Editing a minibinder against an RNA 2',3'-cyclic phosphodiesterase

The target is an RNA 2',3'-cyclic phosphodiesterase from Micrococcales, or possibly one domain of it. Its sequence is: MRAFVALFPPADVVEHLGEFLAPRRAARGPQAGAIVPRWTRDEHLHLTLAFLPDLADRDLEELADRLAQAAAKRPLDLLRLAGGGAFPDPIDARVLWVGVQPESGHEQLARLAGSVRSAANSAGALVSGGAFTAHVTVARLARATRATRWLRVLQAYDGPDWQPEHLTLVRSHLGQGPHRTPRYEELGTFALGE

The site on the target combines strand residues F87 and W97, a helical patch around E103 and E107, and another running from T148 to Q155. Loops contribute P88 to I91, much of G129 to A134, and R146.

The binder is an 87-residue miniprotein that starts as: MDELVAKVRIPLGEGNEYDLVLEIVRRDDAYRVTVSLWNFANGREPILEHRTFTIPIGDRSADDLFEEALRRGLEIAREALRRYLRR

Predicted complex (target, then binder):
Amino acid sequence: MRAFVALFPPADVVEHLGEFLAPRRAARGPQAGAIVPRWTRDEHLHLTLAFLPDLADRDLEELADRLAQAAAKRPLDLLRLAGGGAFPDPIDARVLWVGVQPESGHEQLARLAGSVRSAANSAGALVSGGAFTAHVTVARLARATRATRWLRVLQAYDGPDWQPEHLTLVRSHLGQGPHRTPRYEELGTFALGE
Amino acid sequence: MDELVAKVRIPLGEGNEYDLVLEIVRRDDAYRVTVSLWNFANGREPILEHRTFTIPIGDRSADDLFEEALRRGLEIAREALRRYLRR
Repeated sequence: MRAFVALFPPADVVEHLGEFLAPRRAARGPQAGAIVPRWTRDEHLHLTLAFLPDLADRDLEELADRLAQAAAKRPLDLLRLAGGGAFPDPIDARVLWVGVQPESGHEQLARLAGSVRSAANSAGALVSGGAFTAHVTVARLARATRATRWLRVLQAYDGPDWQPEHLTLVRSHLGQGPHRTPRYEELGTFALGE
Repeated sequence: MDELVAKVRIPLGEGNEYDLVLEIVRRDDAYRVTVSLWNFANGREPILEHRTFTIPIGDRSADDLFEEALRRGLEIAREALRRYLRR
């Protein structure tokens, strides 16, 4: 199965980000390029810690046990969503995202992501990825697009503080959601340490 | 007197293992752009530290100035990365 481990911001954080994005989602005025972003649905906003492209059903129980142990050892301080970016870069962007502050929060998330990835590997799951960049995807672009104006907009975002309390393991069902977006099925939650 | 315009972080590379930081400061009638690049694959190794360039403001819009800062900053970073990878 296709799965990932993530933090899901609480409702007040999602609402704050959604209110910031709402006028941009509604705008159809000329931007650099003619591409209309495909905005991430509010209930799909998340910060990915590990991506598991081919998780076997038989590994699920051991994965859950190891994720619970990894989560219990890794408290997070208050963090907030703030600033923005683009992948692969803002000149030829395919993904628009918001980042994380403070920098110490990004460092804690990187250590947590490393522990989560090690837990998945020890459970026999393939982990996709390179270096960790803490981000929440807010839009995708159908083709590479100049996103410099979008990046300027996103640089102004500064969200409320929140305390992450648990990790979530999610199965992603490709193309089974509205408008052929993924459908997310929660497989488990794991309390972070104190 | 310097005014911070933006501080932009751009992950580079197939696995986002390189971290480009552009700091854009307005000083008088120019933007001063500082370019720093790190390798995060095996710790935090500097590839490029505090390389600077300036952009005259003139009659140009903030959008156009920001675009040039990013484009030139990316060009500098990619050149530095190419040299680093040939070592």

All structures and binding effects described here come from computation rather than measurement. Each variant edits the best design so far and is compared with it.

How do G15D and A30S together alter the way the binder recognises the target? Predicted recognition worsens. The binder's loop residue G15 makes a backbone hydrogen bond with target A131, while A30, in its third strand, has no steady contact. The variant cannot be placed reliably on the target, and neither edit can be blamed alone.

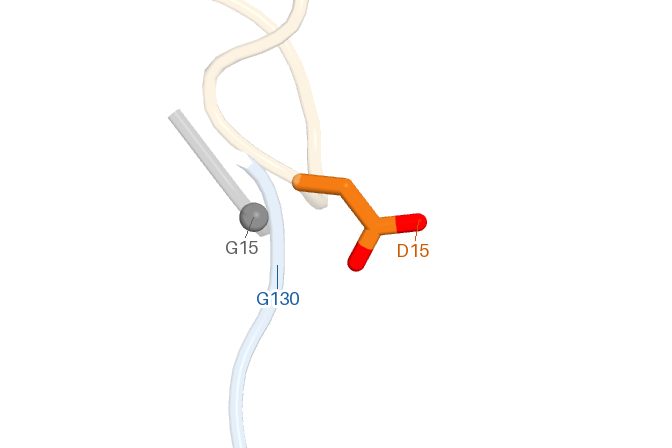
G15D near target G130, with the old side chain gray, the new one orange and the target blue. The close-ups each come from a single predicted structure, whose polar contacts are dashed; the discussion ignores those that don't recur across predictions.

Would the A62D variant be a stronger or a weaker candidate for binding? Neither; it is predicted to be equivalent. A62, in the binder's helix, only grazes target R152, and aspartate forms a salt bridge there. Binder D63 already pairs with that arginine, so another acid may add little. The starting design stays.

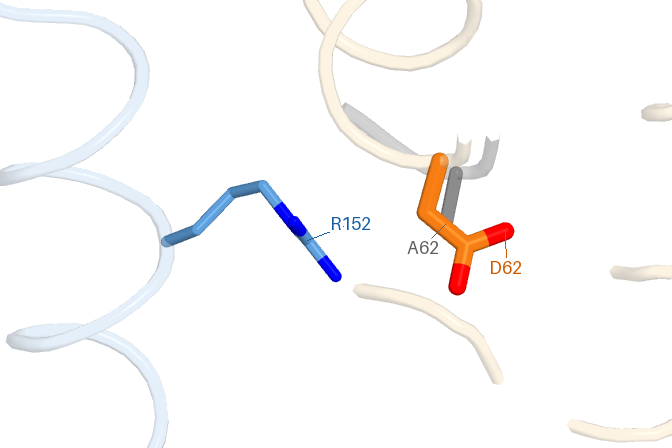
A62D beside target R152.

Does R9S undermine what the best design so far does well? Yes, the prediction is that it does. R9, in the binder's first strand, forms a salt bridge with target E103. Serine has neither the charge nor the reach, which may be why no dependable binding mode emerges.

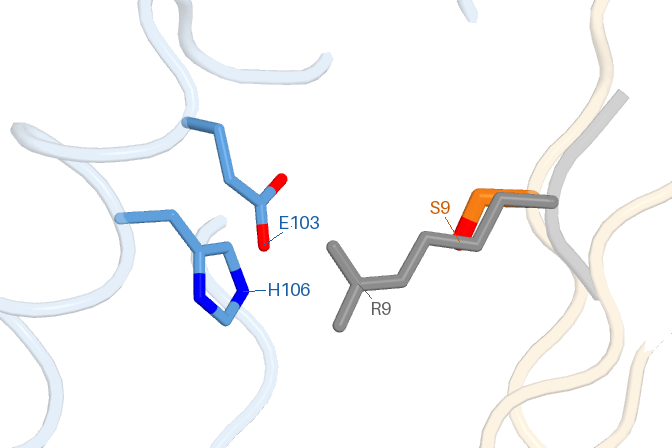
R9S with target E103 and H106.

Would G15F help or hurt the interaction? It is predicted to hurt. Glycine's backbone bond to target A131 gives way to an uncertain binding mode. A bulky ring may suit this loop poorly, though the contacts do not show why.

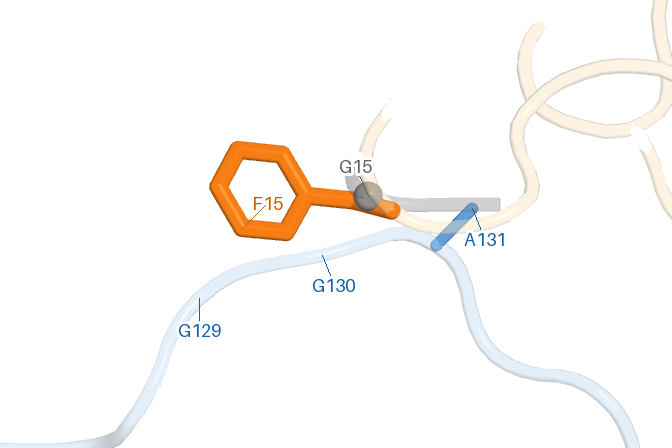
G15F with target G129, G130 and A131.

Would ordering E67W give me a better binder than I have now? No, a worse one is expected. The binder's helical E67 rests against target R146 and T148, forming a salt bridge with the first and a hydrogen bond with the second. Tryptophan removes the acid and adds bulk, either of which could explain why the variant finds no reliable placement.

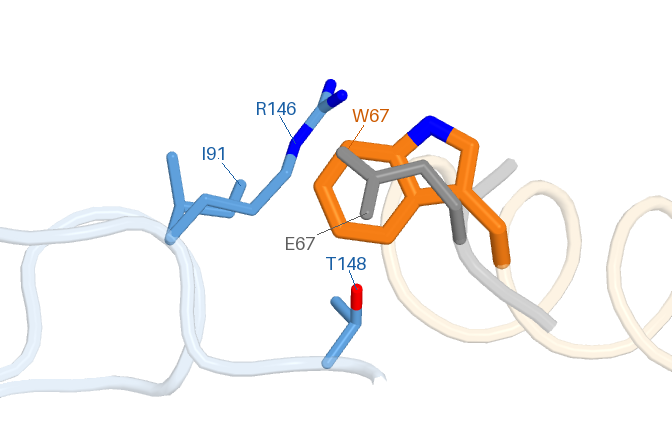
E67W with target I91, R146 and T148.

How does P11S alter recognition of the target? Modelled recognition worsens. P11, in the binder's first strand, nestles against target F87, W97 and T133. A small polar serine probably offers this aromatic patch too little surface, and the arrangement of the complex becomes uncertain.

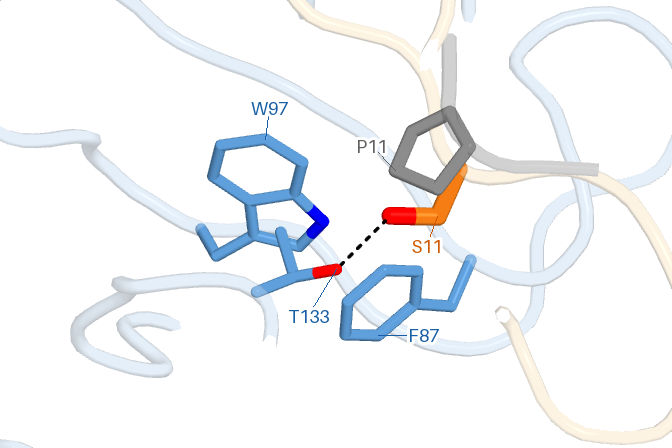
P11S with target F87, W97 and T133.

Would I55V make a stronger or a weaker candidate? Neither, as computed. This conservative edit lies in the binder's fourth strand, where neither side chain steadily touches the target. It is not kept.

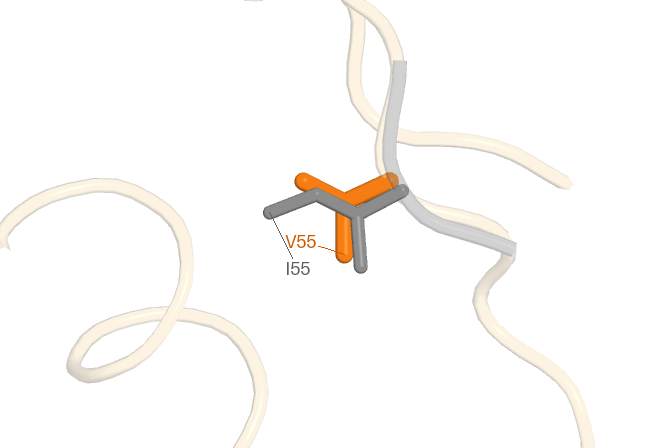
I55V, with no target residue close enough to draw.

Does R78L undermine the existing interface? Yes, according to the prediction. The binder's helical R78 forms a salt bridge with target D89. Leucine cannot complement that charge, a likely reason the variant has no convincing fit.

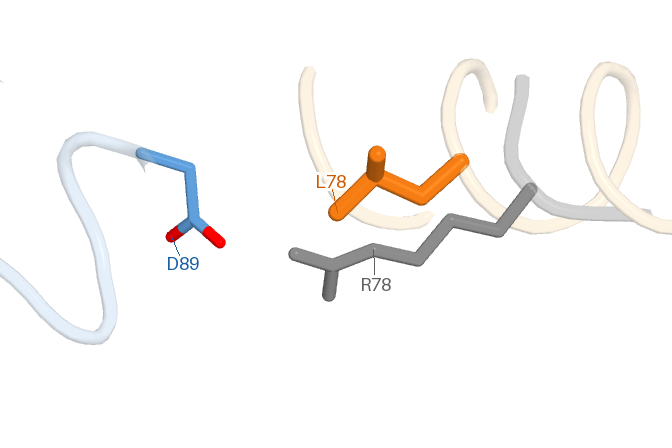
R78L beside target D89.

Would G15R help or hurt the interaction? It is predicted to help greatly, and this variant becomes the best design so far. Arginine keeps the backbone bond to target A131, and elsewhere binder V8 comes to rest on target L151. A long, flexible, positive side chain may suit the loop better than phenylalanine does, but these contacts do not explain so large a gain.

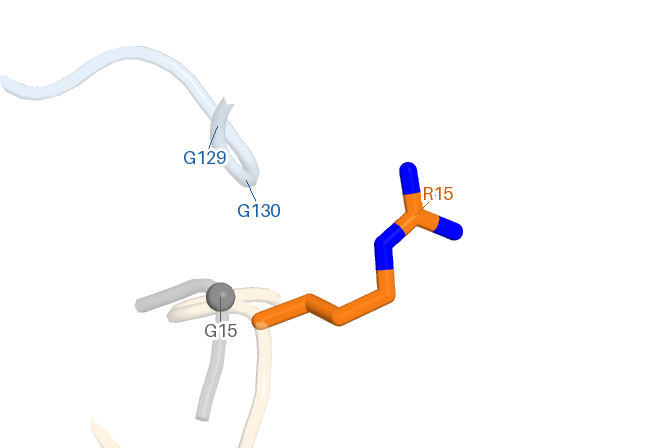
G15R with target G129 and G130.

Would ordering S36N with E67D give me a better binder? Yes, a better one is predicted, and both edits are carried forward. Position 36, in the binder's third strand, has no steady target contact before or after. The shorter acid at 67 keeps the salt bridge to target R146 and the hydrogen bond and packing with T148, but no longer lies against R146. Binder D63 also loses its packing against target R152. The contacts do not account for the gain, and neither edit can claim it alone.

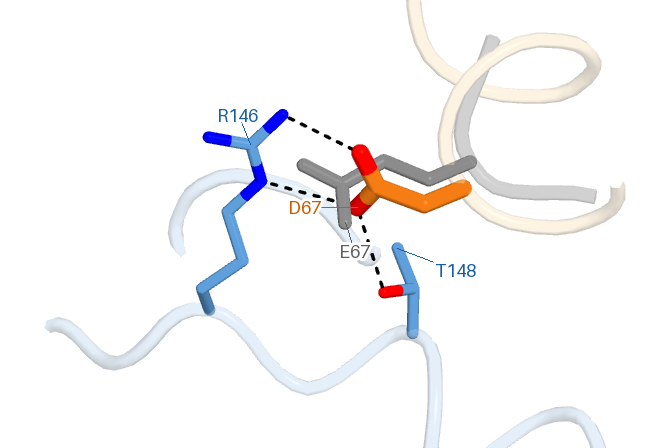
E67D with target R146 and T148.

How does Y31W alter recognition? Predicted recognition is essentially unchanged. Neither ring at this third-strand position steadily touches the target. Elsewhere, binder R15 gains contact with target G130 while binder V8 loses target L151, changes that may offset each other. The edit is dropped.

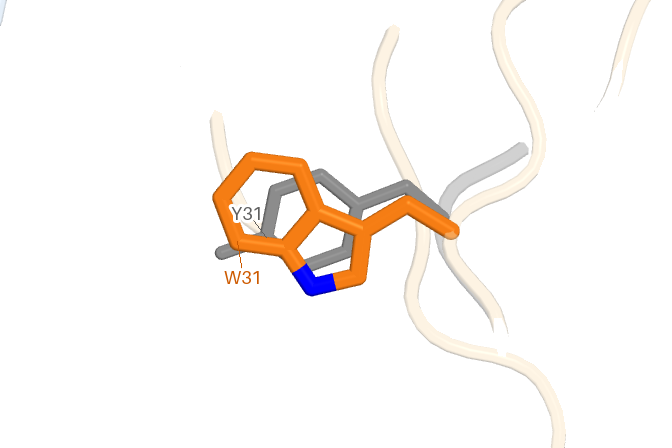
Y31W, with no target residue near enough to show.

Would the R44L variant be a stronger or a weaker candidate? Weaker, the modelling suggests. In the best design so far, the binder's loop residue R44 forms a salt bridge with target E103, whereas leucine makes no steady contact. Binder R15 picks up target G130, but that apparently does not repay the lost charge pair.

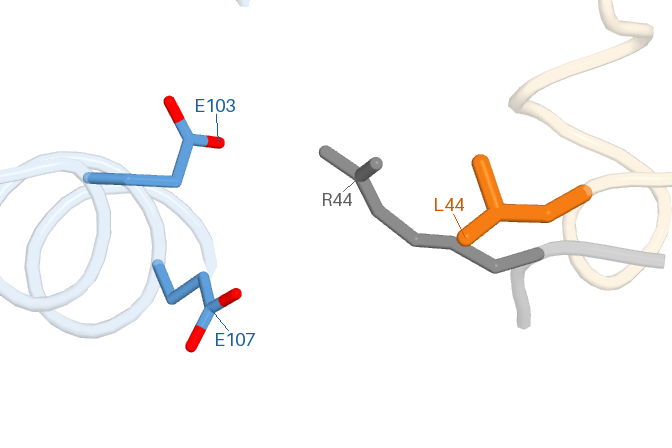
R44L with target E103 and E107.

Do R15I and N16D undermine what the binder does well? Yes, severely in the prediction. Before the edits, binder R15 bonds to the backbone of target A131, and its loop neighbour N16 just brushes that residue. Afterwards the binder has no reliable position. Losing arginine, adding a branched side chain and introducing an acid could each contribute.

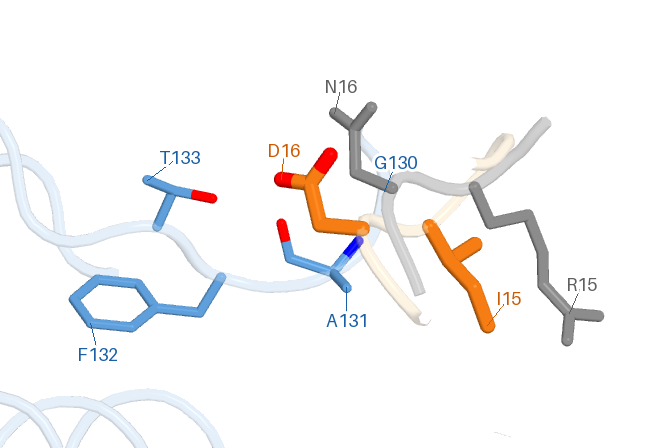
R15I and N16D, laid onto the earlier design's pose, with target G130, A131, F132 and T133.

Would P11Y help or hurt? It is predicted to help, giving a new best design so far. By this stage proline touches target F87 and T133 but not W97, and tyrosine reaches all of them. Binder R15 also settles against target G130, and binder N16 against T133. Given the result with serine, a large ring seems to fill this aromatic patch better.

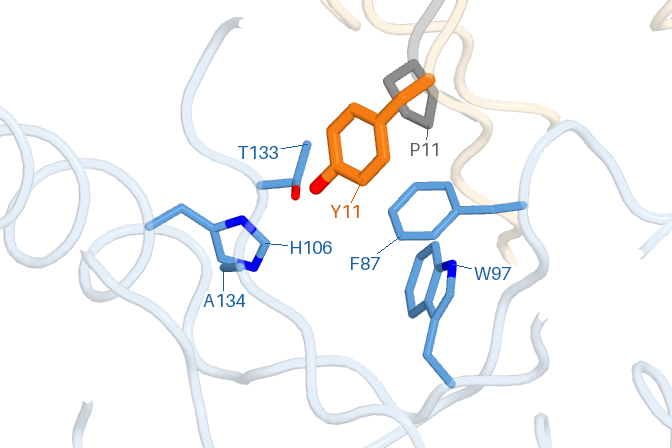
P11Y with target F87, W97, H106, T133 and A134.

Would ordering D63Q give me a better binder? No, it is expected to be worse. The binder's helical D63 forms salt bridges with target R149 and R152. Neutral glutamine still lies against R149 and hydrogen bonds to R152, but cannot pair charges. Binder F66 and D67 also lose their packing against target T148, and binder L70 against target P90, suggesting that the acid helps seat the helix.

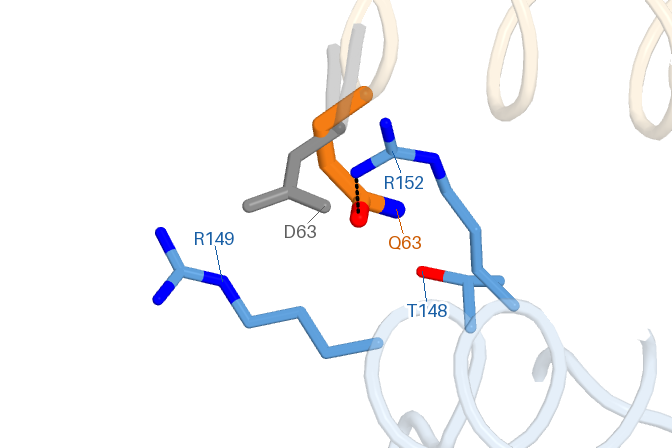
D63Q with target T148, R149 and R152.

How do R15F and D63Y together alter recognition? Predicted recognition worsens sharply. Phenylalanine keeps the backbone bond to target A131, but loses the contact with G130 and the hydrogen bond that arginine now makes to the G129 backbone. Tyrosine lies against target R149 and R152 without the salt bridges. Both losses plausibly matter, though their shares cannot be separated.

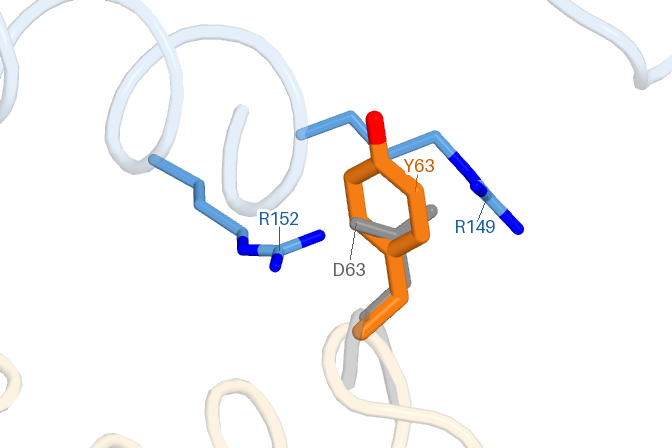
D63Y with target R149 and R152.

Would I10L with Y11H make a stronger or a weaker candidate? Much weaker, by prediction. In the binder's first strand, I10 touches target D89 and P90, while leucine keeps only P90. Histidine retains target T133 but loses F87 and W97, and binder N16 slips off T133. The strand appears to fit less snugly, though neither edit is tested alone.

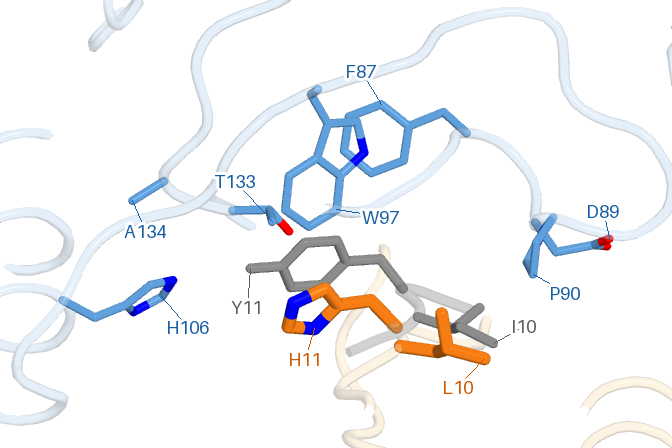
I10L and Y11H with target F87, D89, P90, W97, H106, T133 and A134.

The best design overall carries P11Y, G15R, S36N and E67D. It is predicted to be far better than the start, with a confidently modelled interface. Its sequence is: MDELVAKVRIYLGERNEYDLVLEIVRRDDAYRVTVNLWNFANGREPILEHRTFTIPIGDRSADDLFDEALRRGLEIAREALRRYLRR

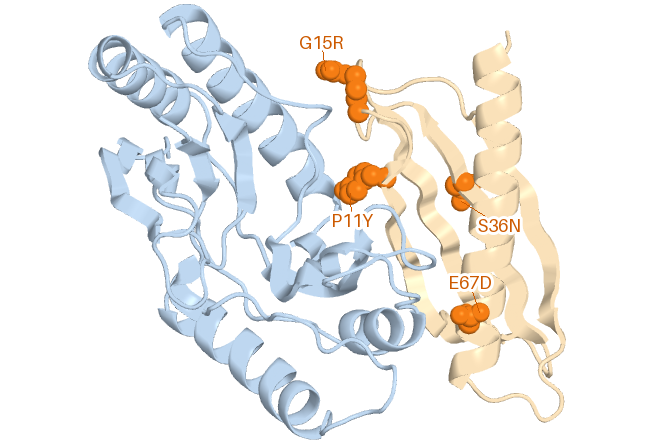
The final complex, with the target pale blue, the binder pale orange and the side chains that differ from the start as orange spheres.

The predictions favor a binder that matches this target's charges. Acids at binder 63 and 67 meet target R149, R152 and R146. Arginines at binder 9 and 44 meet target E103 and E107 in the final model, and another at 78 meets target D89. Uncharged replacements at these positions fare worse, while an extra acid at 62 brings no clear gain.

The predictions also favor tyrosine at binder 11, against target F87, W97 and T133, and arginine at binder 15, along target G129 to A131. Nonpolar binder residues complete the modelled interface: I10, L70 and L74 cover target D89 to I91, and V8 and F66 cover target L151, although none of these is edited alone. Serine at 11 and phenylalanine at 15 are best avoided. Histidine at 11 and aspartate or isoleucine at 15 are also suspect, but appear only alongside other edits.